Designing a minibinder for a Nocardiopsis roadblock/LC7 protein

The target is a roadblock/LC7 domain-containing protein from Nocardiopsis.

Target sequence: MTAAATGTERSHLWSAPDTTCPDGEQHDRALVQELVQLLEGTRALGGVVFGRDGLHLARAGMDQVQAERAAAALNGLHLFSREAGRRHKRGEVETVLVRYRSGAVVIAPLTDEATAALVVDDAASLRETARALTLFAGSVQHLLPAQPRPFMRQAGGDEGRG

Starting binder, 70 residues: MRPKSLLEQFVELFVDDIESRARKSGNPAAIRHAEELSEIHRRSFRESGDNVEEFFRILTEYHREWRERQ

Backbone model:
């Protein structure tokens, strides 16, 4: 916790050319706060919220480079998991659990456009972690985009969009 | 019809997913965003030499560059 917390930086959600939107910045800070609380409650090593575009929306317990790599790779894992579910006609993905030699990753969709993932060590209860992530999904619905990221951020009109 | 590598198939699946969703939205900004991210994935694949680790390394760099231009 302490080392991960010092490495988090409490950064803004990654989006360098952020068009200022009062509700958007408040939602970004609230989303990060909810994610930090989720890490504390699950004792997860790190967490990331990301879009279908592979870009993260929030991070905790990992630096920006780690979050970028995690979002890109875990978005891919989620995409393949959706495809597998479609091929076997089992419906939509509810949870993806991957156990490694010394830990696990737990992934759950939050909305149609946003997904969360937690990285945990081998001491974690995966069932409790997955339940916590499901509760997190319910608690952050109002903070997440219902549409692709740039569309929501550009409601006020960005001249660079043509 | 030649067999495609798994990495190429991944990129095609990604592109189909985000572009089809953006087109269904009917929003030009969402479509342009999806096309930009699709091109980044394709470029990363072409430069990766069909190597997964290189693909994600390059993709992450292109994501960063894309964000800096926004």
């Amino acid at each position: 916790m302490t080392a991960a917390a010092t490495g988090t930086e409490r950064s803004h959600l990654w989006s360098a050319p952020d068009t200022t939107c009062p509700d958007g910045e408040q939602h970004d800070r609230a989303l990060v706060q909810e994610l930090v609380q989720l890490l504390e409650g699950t004792r997860a090593l790190g967490g990331v919220v990301f879009g279908r575009d592979g870009l993260h929306l929030a991070r905790a317990g990992m630096d920006q480079v780690q979050a970028e790599r995690a979002a890109a790779a875990l978005n891919g894992l989620h995409l393949f998991s959706r495809e597998a579910g479609r091929r076997h006609k089992r419906g939509e993905v509810e949870t993806v659990l991957v156990r490694y030699r010394s830990g696990a990753v737990v992934i759950a969709p939050l909305t149609d456009e946003a997904t969360a993932a937690l990285v945990v060590d081998d001491a974690a209860s995966l069932r409790e972690t997955a339940r916590a992530l499901t509760l997190f999904a319910g608690s952050v619905q109002h903070l997440l985009p219902a549409q692709p990221r740039p569309f929501m951020r550009q409601a006020g009109g960005d001249e660079g969009r043509g | 019809m030649r067999p495609k590598s798994l990495l190429e198939q991944f990129v095609e699946l990604f592109v189909d997913d985000i572009e089809s969703r953006a087109r269904k939205s009917g929003n030009p900004a969402a479509i342009r965003h999806a096309e930009e991210l699709s091109e980044i994935h394709r470029r990363s694949f072409r430069e990766s030499g069909d190597n997964v680790e290189e693909f994600f390394r390059i993709l992450t760099e292109y994501h960063r560059e894309w964000r800096e231009r926004q």

All structures and binding effects here are computed estimates that only experiments could confirm.

How does a mutant with F14H in the first helix and Q70L at the tail compare with the starting binder?

Prediction: It scores below the start, which remains the current lead. Binder Phe14 packs against target Asp53, whereas Gln70 only grazes target Pro17. The mutant has no reliable modelled placement, and the effects of its changes cannot be separated.

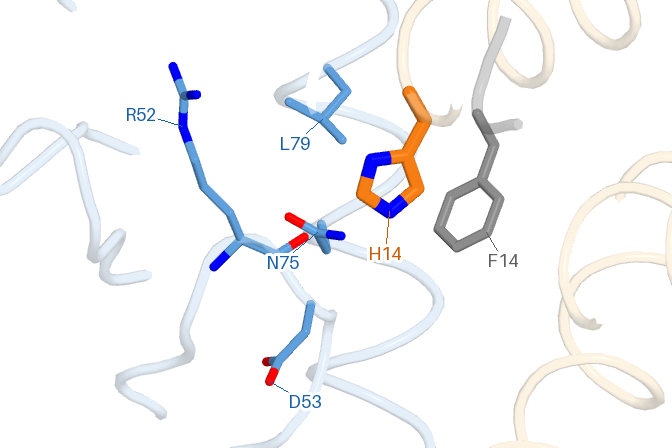
F14H near target Arg52, Asp53, Asn75 and Leu79, with the old side chain gray, the new one orange and target residues blue. These views use one predicted model apiece and draw its polar contacts as dashes; a bond that most other predictions lack is treated as absent in the text.

What does reversing a charge in the first helix with R21D do?

Prediction: The score is essentially unchanged, and the change is not kept. Binder Arg21 forms a salt bridge with target Glu113 and a hydrogen bond to the Asp112 backbone, but lies against the like-charged Arg52. In a shifted pose, Asp21 pairs with Arg52 and sits near Glu113, apparently trading one repulsion for another.

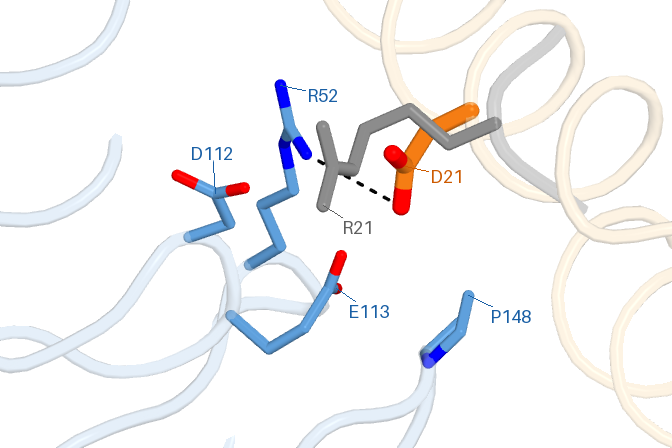
R21D with target Arg52, Asp112, Glu113 and Pro148.

Can methionine stand in for phenylalanine in F14M?

Prediction: The change is computed to be unfavorable. Methionine is still hydrophobic, but replaces the flat ring against target Asp53 with a flexible chain. No dependable pose emerges, so a need for the ring's shape is only an inference.

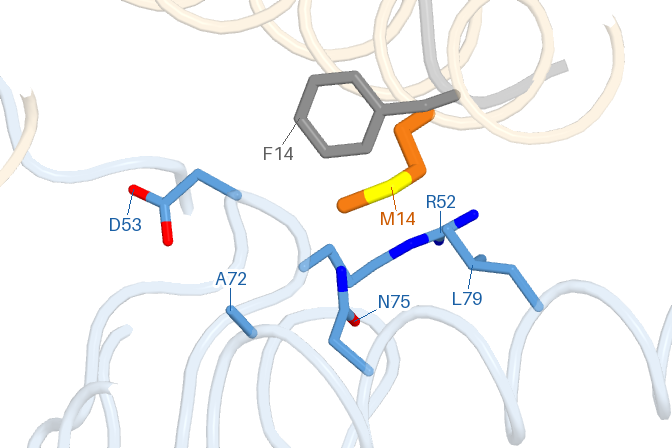
F14M with target Arg52, Asp53, Asn75 and Leu79.

What follows from I18V, one turn farther along the binder helix?

Prediction: Predicted affinity decreases. Binder Ile18 packs against target Arg52, and valine, one carbon smaller, may not reach as well. The mutant's placement is too uncertain to confirm this.

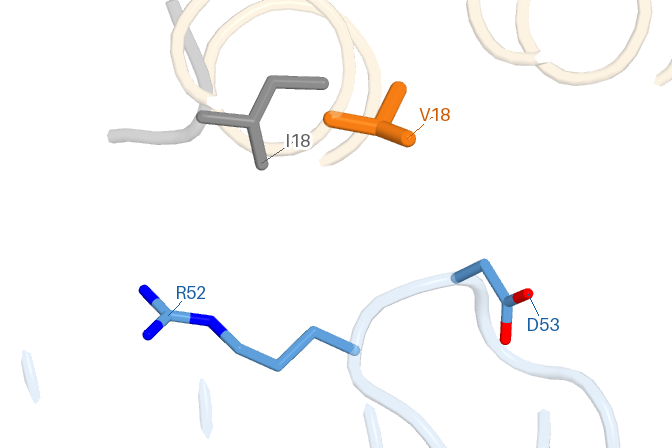
I18V with target Arg52 and Asp53.

How do L37Y in the second helix and R67K in the third fare together?

Prediction: The pair is inferior by the score. In the lead, Leu37 rests on target Leu55, while Arg67 lies against target Trp14 and near the like-charged Arg149. Tyrosine adds bulk and lysine keeps the charge, but without a trustworthy pose neither can be singled out.

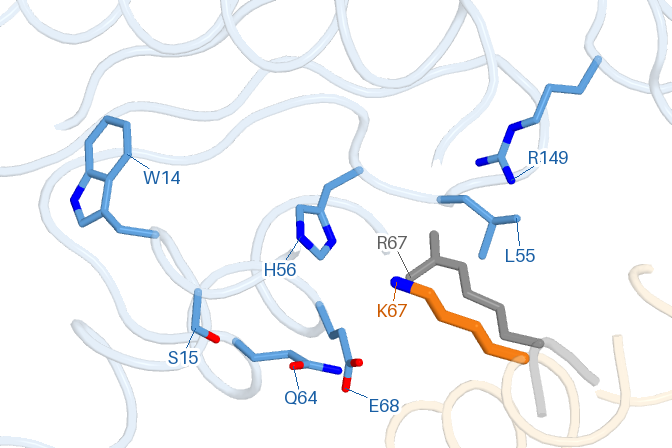
R67K with target Trp14, Leu55, Glu68 and Arg149.

What happens with L37M?

Prediction: There is a large predicted gain, and this mutant becomes the current lead. Where Leu37 touched target Leu55, Met37 packs against Asp53, suggesting that an unbranched, flexible chain fits this target loop better. Binder Thr60 also gains packing on target Arg69, and binder Arg67 no longer sits near the like-charged target Arg149.

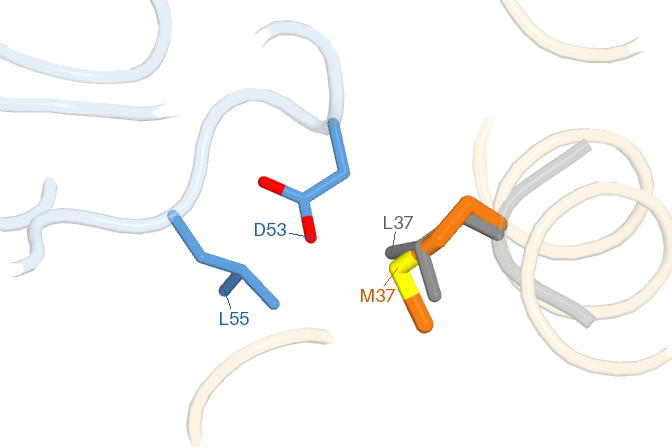
L37M with target Asp53 and Leu55.

What is the effect of adding L13H in the first helix?

Prediction: The mutant scores below the current lead. Binder His13 touches target Leu79, Phe80 and Glu83 just as Leu13 does, but a polar ring probably suits this largely hydrophobic patch less well. The pose also shifts, with binder Arg67 leaving its salt bridge to target Glu68 for Leu55 and the His56 backbone.

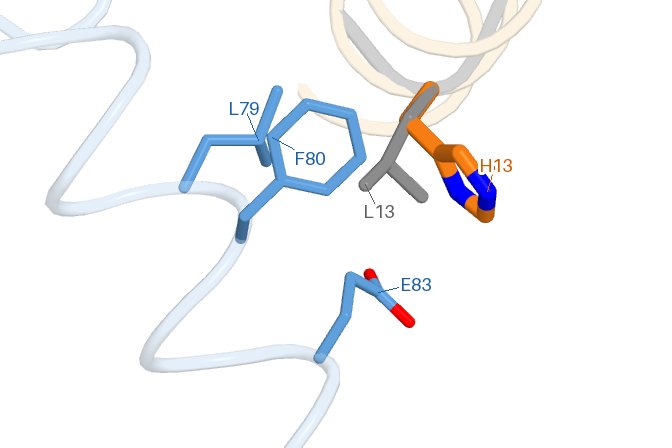
L13H with target Leu79, Phe80 and Glu83, the old binder overlaid on the new pose.

How does the binder respond to N27W, in the loop after its first helix?

Prediction: Predicted affinity decreases sharply. Binder Asn27 only brushes target Phe151 and Gln154, so lost contacts hardly explain the result, and the mutant cannot be placed reliably. Asparagine often supports turns, and bulky tryptophan may disturb this one.

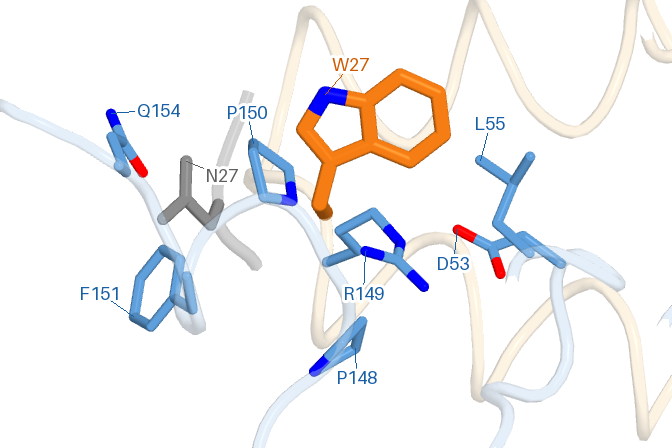
N27W with target Pro150, Phe151 and Gln154, the mutant overlaid on the earlier pose.

What does W66L do near the end of the third helix?

Prediction: It brings a predicted loss. Binder Trp66 packs against target Leu55, which the smaller Leu66 scarcely reaches. Binder Met37 gains contact with Leu55, but apparently cannot make up for the broad indole ring.

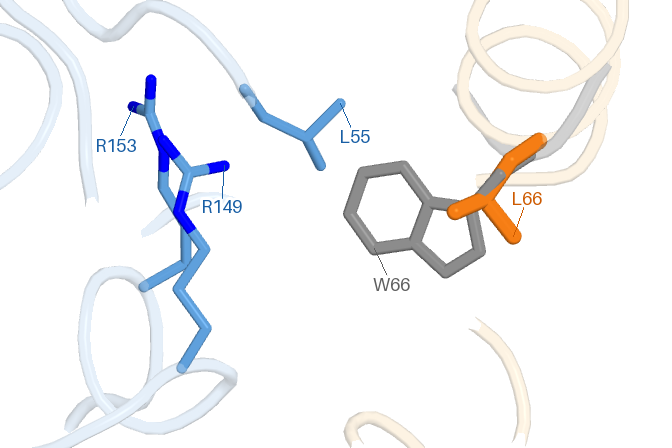
W66L with target Leu55, Arg149 and Arg153.

What comes of D17P in the first helix?

Prediction: The change is computed to be strongly unfavorable. Binder Asp17 forms salt bridges with target Arg52 and Arg82 and packs on Leu79. Proline removes the charge and lacks the backbone NH needed for helical hydrogen bonding. Both could matter, and no credible pose is found.

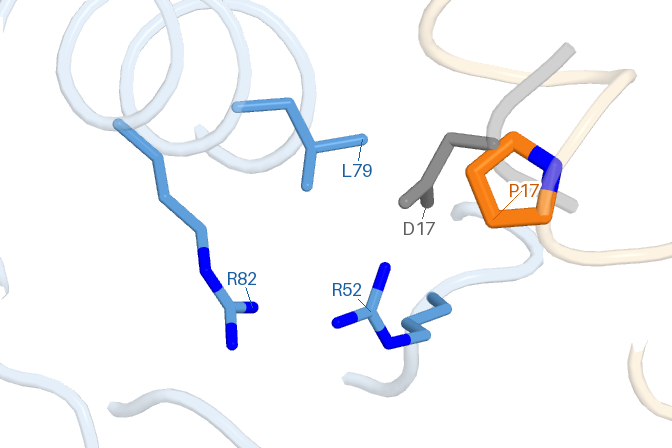
D17P with target Arg52, Leu79 and Arg82.

How do R67L and Q70W work together at the binder's C-terminal end?

Prediction: The mutant is inferior to the lead by the score. Arg67's salt bridge to target Glu68 gives way to Leu67 packing on Leu55. Trp70 lies against target Pro150 and Arg153, where Gln70 only grazed Arg153, and both new residues make backbone hydrogen bonds to Arg153. The pose shifts, and the added contacts may not repay the lost charge pair, though neither change is tested alone.

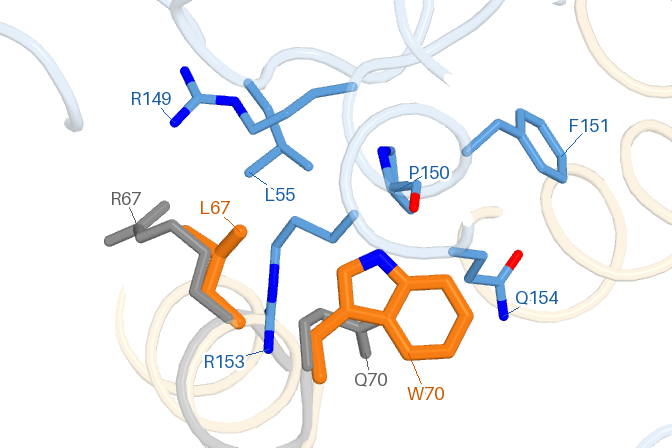
R67L and Q70W with target Leu55, Pro150 and Arg153, the old binder overlaid on the new pose.

What does histidine do at binder position 21, in R21H?

Prediction: Predicted affinity increases, and the change joins L37M in the current lead. Arg21 pairs with target Glu113 but lies close to the positive Arg52. His21 hydrogen-bonds to and packs against both, and also touches Pro148. A mostly neutral ring plausibly avoids the repulsion that arginine and aspartate each meet here. Elsewhere, binder Ala29 and Trp66 reach target Pro150 and Arg149, respectively, while binder Arg67 trades target Glu68 for the His56 backbone.

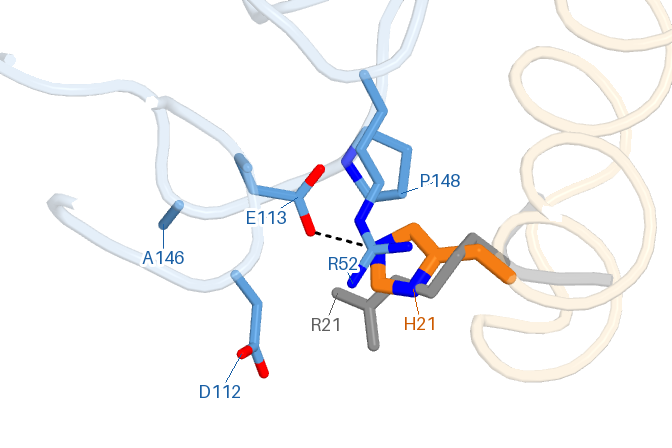
R21H with target Arg52, Glu113 and Pro148.

What results from combining F10H in the first helix with A29E in the second?

Prediction: The pair scores above the lead, and both changes are carried forward. Binder Phe10 packs on target Gly76, Leu79 and Phe80, while His10 keeps only Phe80. Glu29 touches target Pro150 as Ala29 did, and binder Leu13 loses contact with target Leu79. A new salt bridge between binder Glu53 and target Arg69 may help, but the contacts at the changed sites do not explain the result, and neither change can be credited alone.

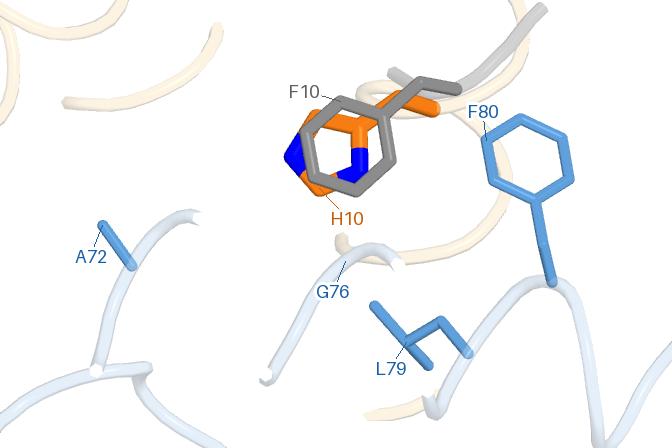
F10H with target Gly76, Leu79 and Phe80.

How does F14L fare alongside F56R in the third helix?

Prediction: The result is a large predicted loss. Leu14 retains Phe14's contacts with target Asp53 and Leu79. Arg56 gives up Phe56's packing on target Arg69, Ala72 and Ala73 and brings a like charge near Arg69. The pose shifts, and binder Glu53 and Thr60 lose their contacts with that target helix. Repulsion is a plausible cause, but F14L may also contribute.

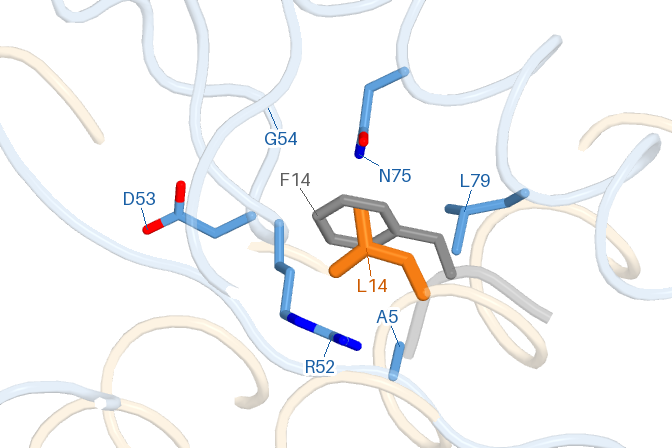
F14L with target Arg52, Asp53, Asn75 and Leu79.

What about a small polar residue at binder position 56, with F56S?

Prediction: The mutant scores below the current lead. Serine hardly reaches target Arg69 and leaves Ala72 and Ala73 without the phenyl ring's cover. Since serine and arginine both forfeit this packing, the site seems to call for a large nonpolar side chain.

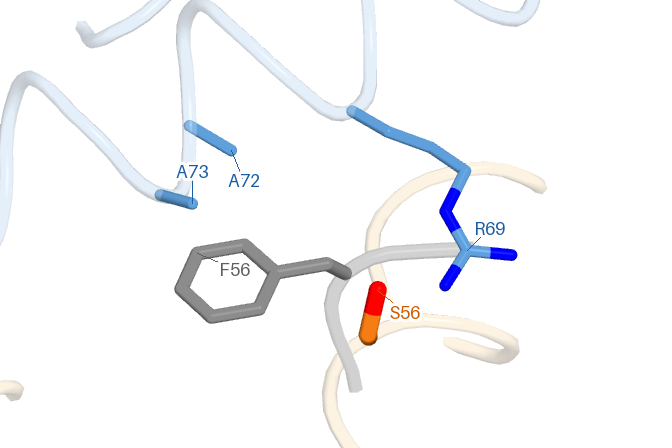
F56S with target Arg69, Ala72 and Ala73.

What happens when H33W and H63F replace histidines in the second and third helices?

Prediction: Together they are computed to be unfavorable. Trp33 keeps His33's hydrogen bond to target Asp53 and packing on Arg149, but exchanges Pro150 for packing on Asp53 and Leu55. Phe63 rests on target Leu55 as His63 does. Binder Glu29 loses target Pro150, and binder Arg67 its bond to the target His56 backbone. Extra bulk may displace these neighbors, though either change could be responsible.

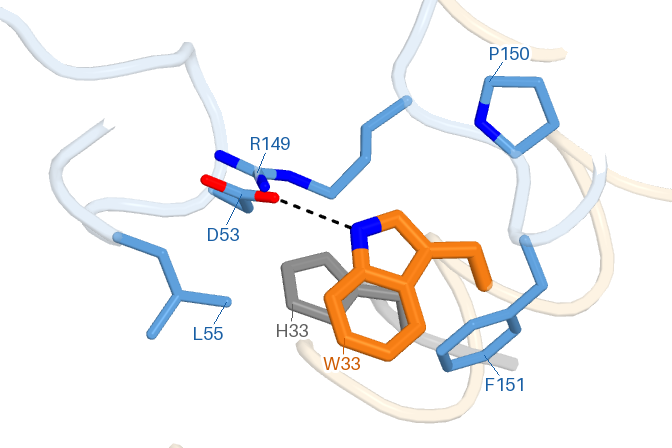
H33W with target Asp53, Leu55, Arg149 and Pro150.

What does the charge reversal R57E do in the third helix?

Prediction: The mutant scores about level with the lead and is not adopted. Binder Arg57 only skims target Arg69, whereas Glu57 forms a salt bridge with it. That may add little because binder Glu53 already pairs with the same arginine.

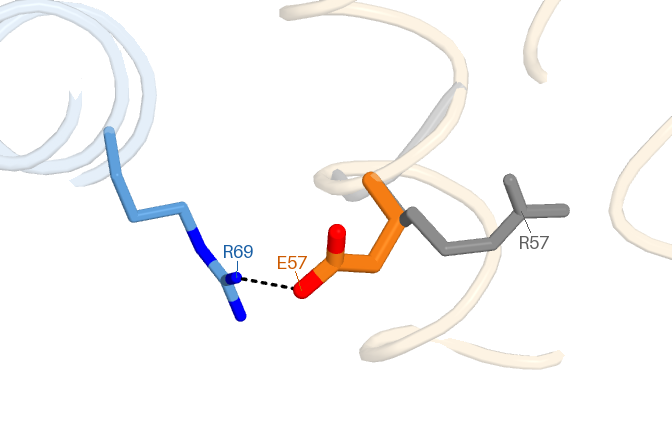
R57E with target Arg69, the old binder overlaid on the new pose.

How does the binder fare with tyrosines from M37Y and R57Y?

Prediction: It scores far below the lead. Tyr37 adds target Leu55 to Met37's contact with Asp53, while Tyr57, like Arg57, scarcely meets target Arg69. Binder Glu53 loses its salt bridge to that arginine, and binder Arg67 its bond to the target His56 backbone. Both mutants containing Tyr37 score lower, hinting at excess bulk, but each carries another change.

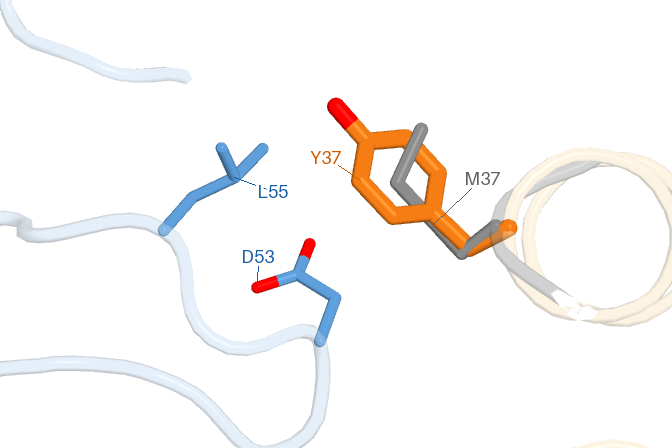
M37Y with target Asp53 and Leu55.

What is the effect of F14I?

Prediction: Predicted affinity decreases greatly. Binder Phe14 spans target Asp53 and Leu79, but Ile14 touches only Leu79. New contacts from binder His10, Leu13 and His63 do not compensate. As with methionine, hydrophobicity alone seems insufficient to replace the ring.

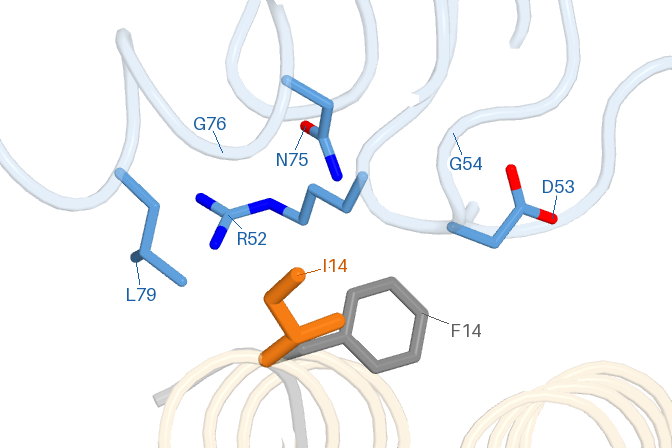
F14I with target Arg52, Asp53, Asn75 and Leu79.

The best design overall carries F10H, R21H, A29E and L37M. It scores far above the start, and its interface is modelled with confidence.

Final sequence: MRPKSLLEQHVELFVDDIESHARKSGNPEAIRHAEEMSEIHRRSFRESGDNVEEFFRILTEYHREWRERQ

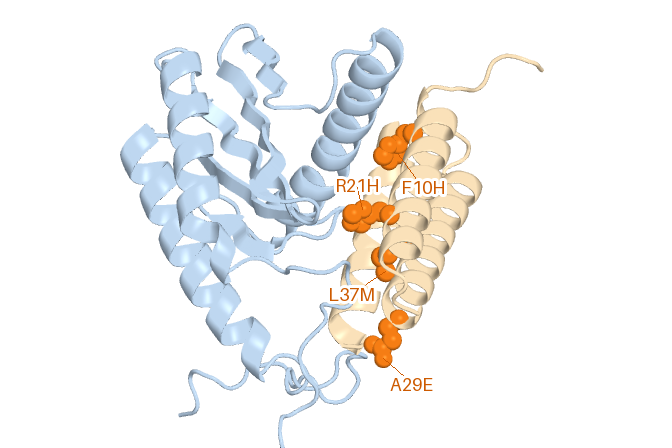
The whole final complex, with the target pale blue, the binder pale orange and side chains that differ from the start as orange spheres.

Against this target, the predictions favor a binder that fits closely around the loop from Arg52 to Leu55. On the binder, that means phenylalanine at 14, isoleucine at 18, flexible methionine at 37 and tryptophan at 66, with His33 hydrogen-bonding to target Asp53. The target's helices are best met by nonpolar side chains at binder positions 13 and 56: leucine against Phe80, and phenylalanine over Ala72 and Ala73.

Among polar contacts, the predictions favor binder Asp17 between target Arg52 and Arg82, and a hydrogen-bonding histidine at 21 between the oppositely charged Arg52 and Glu113. Binder Glu53 and Arg64 pair with target Arg69 and Glu68, respectively, though neither is tested directly. His10 and Glu29 are supported only as a pair.

The predictions argue against replacing binder Phe14, trimming Ile18 or Trp66, making position 13 or 56 polar, and placing proline at 17 or tryptophan at 27. Tyrosine at 37 is suspect on weaker evidence. Extra contacts or another salt bridge do not by themselves raise predicted affinity.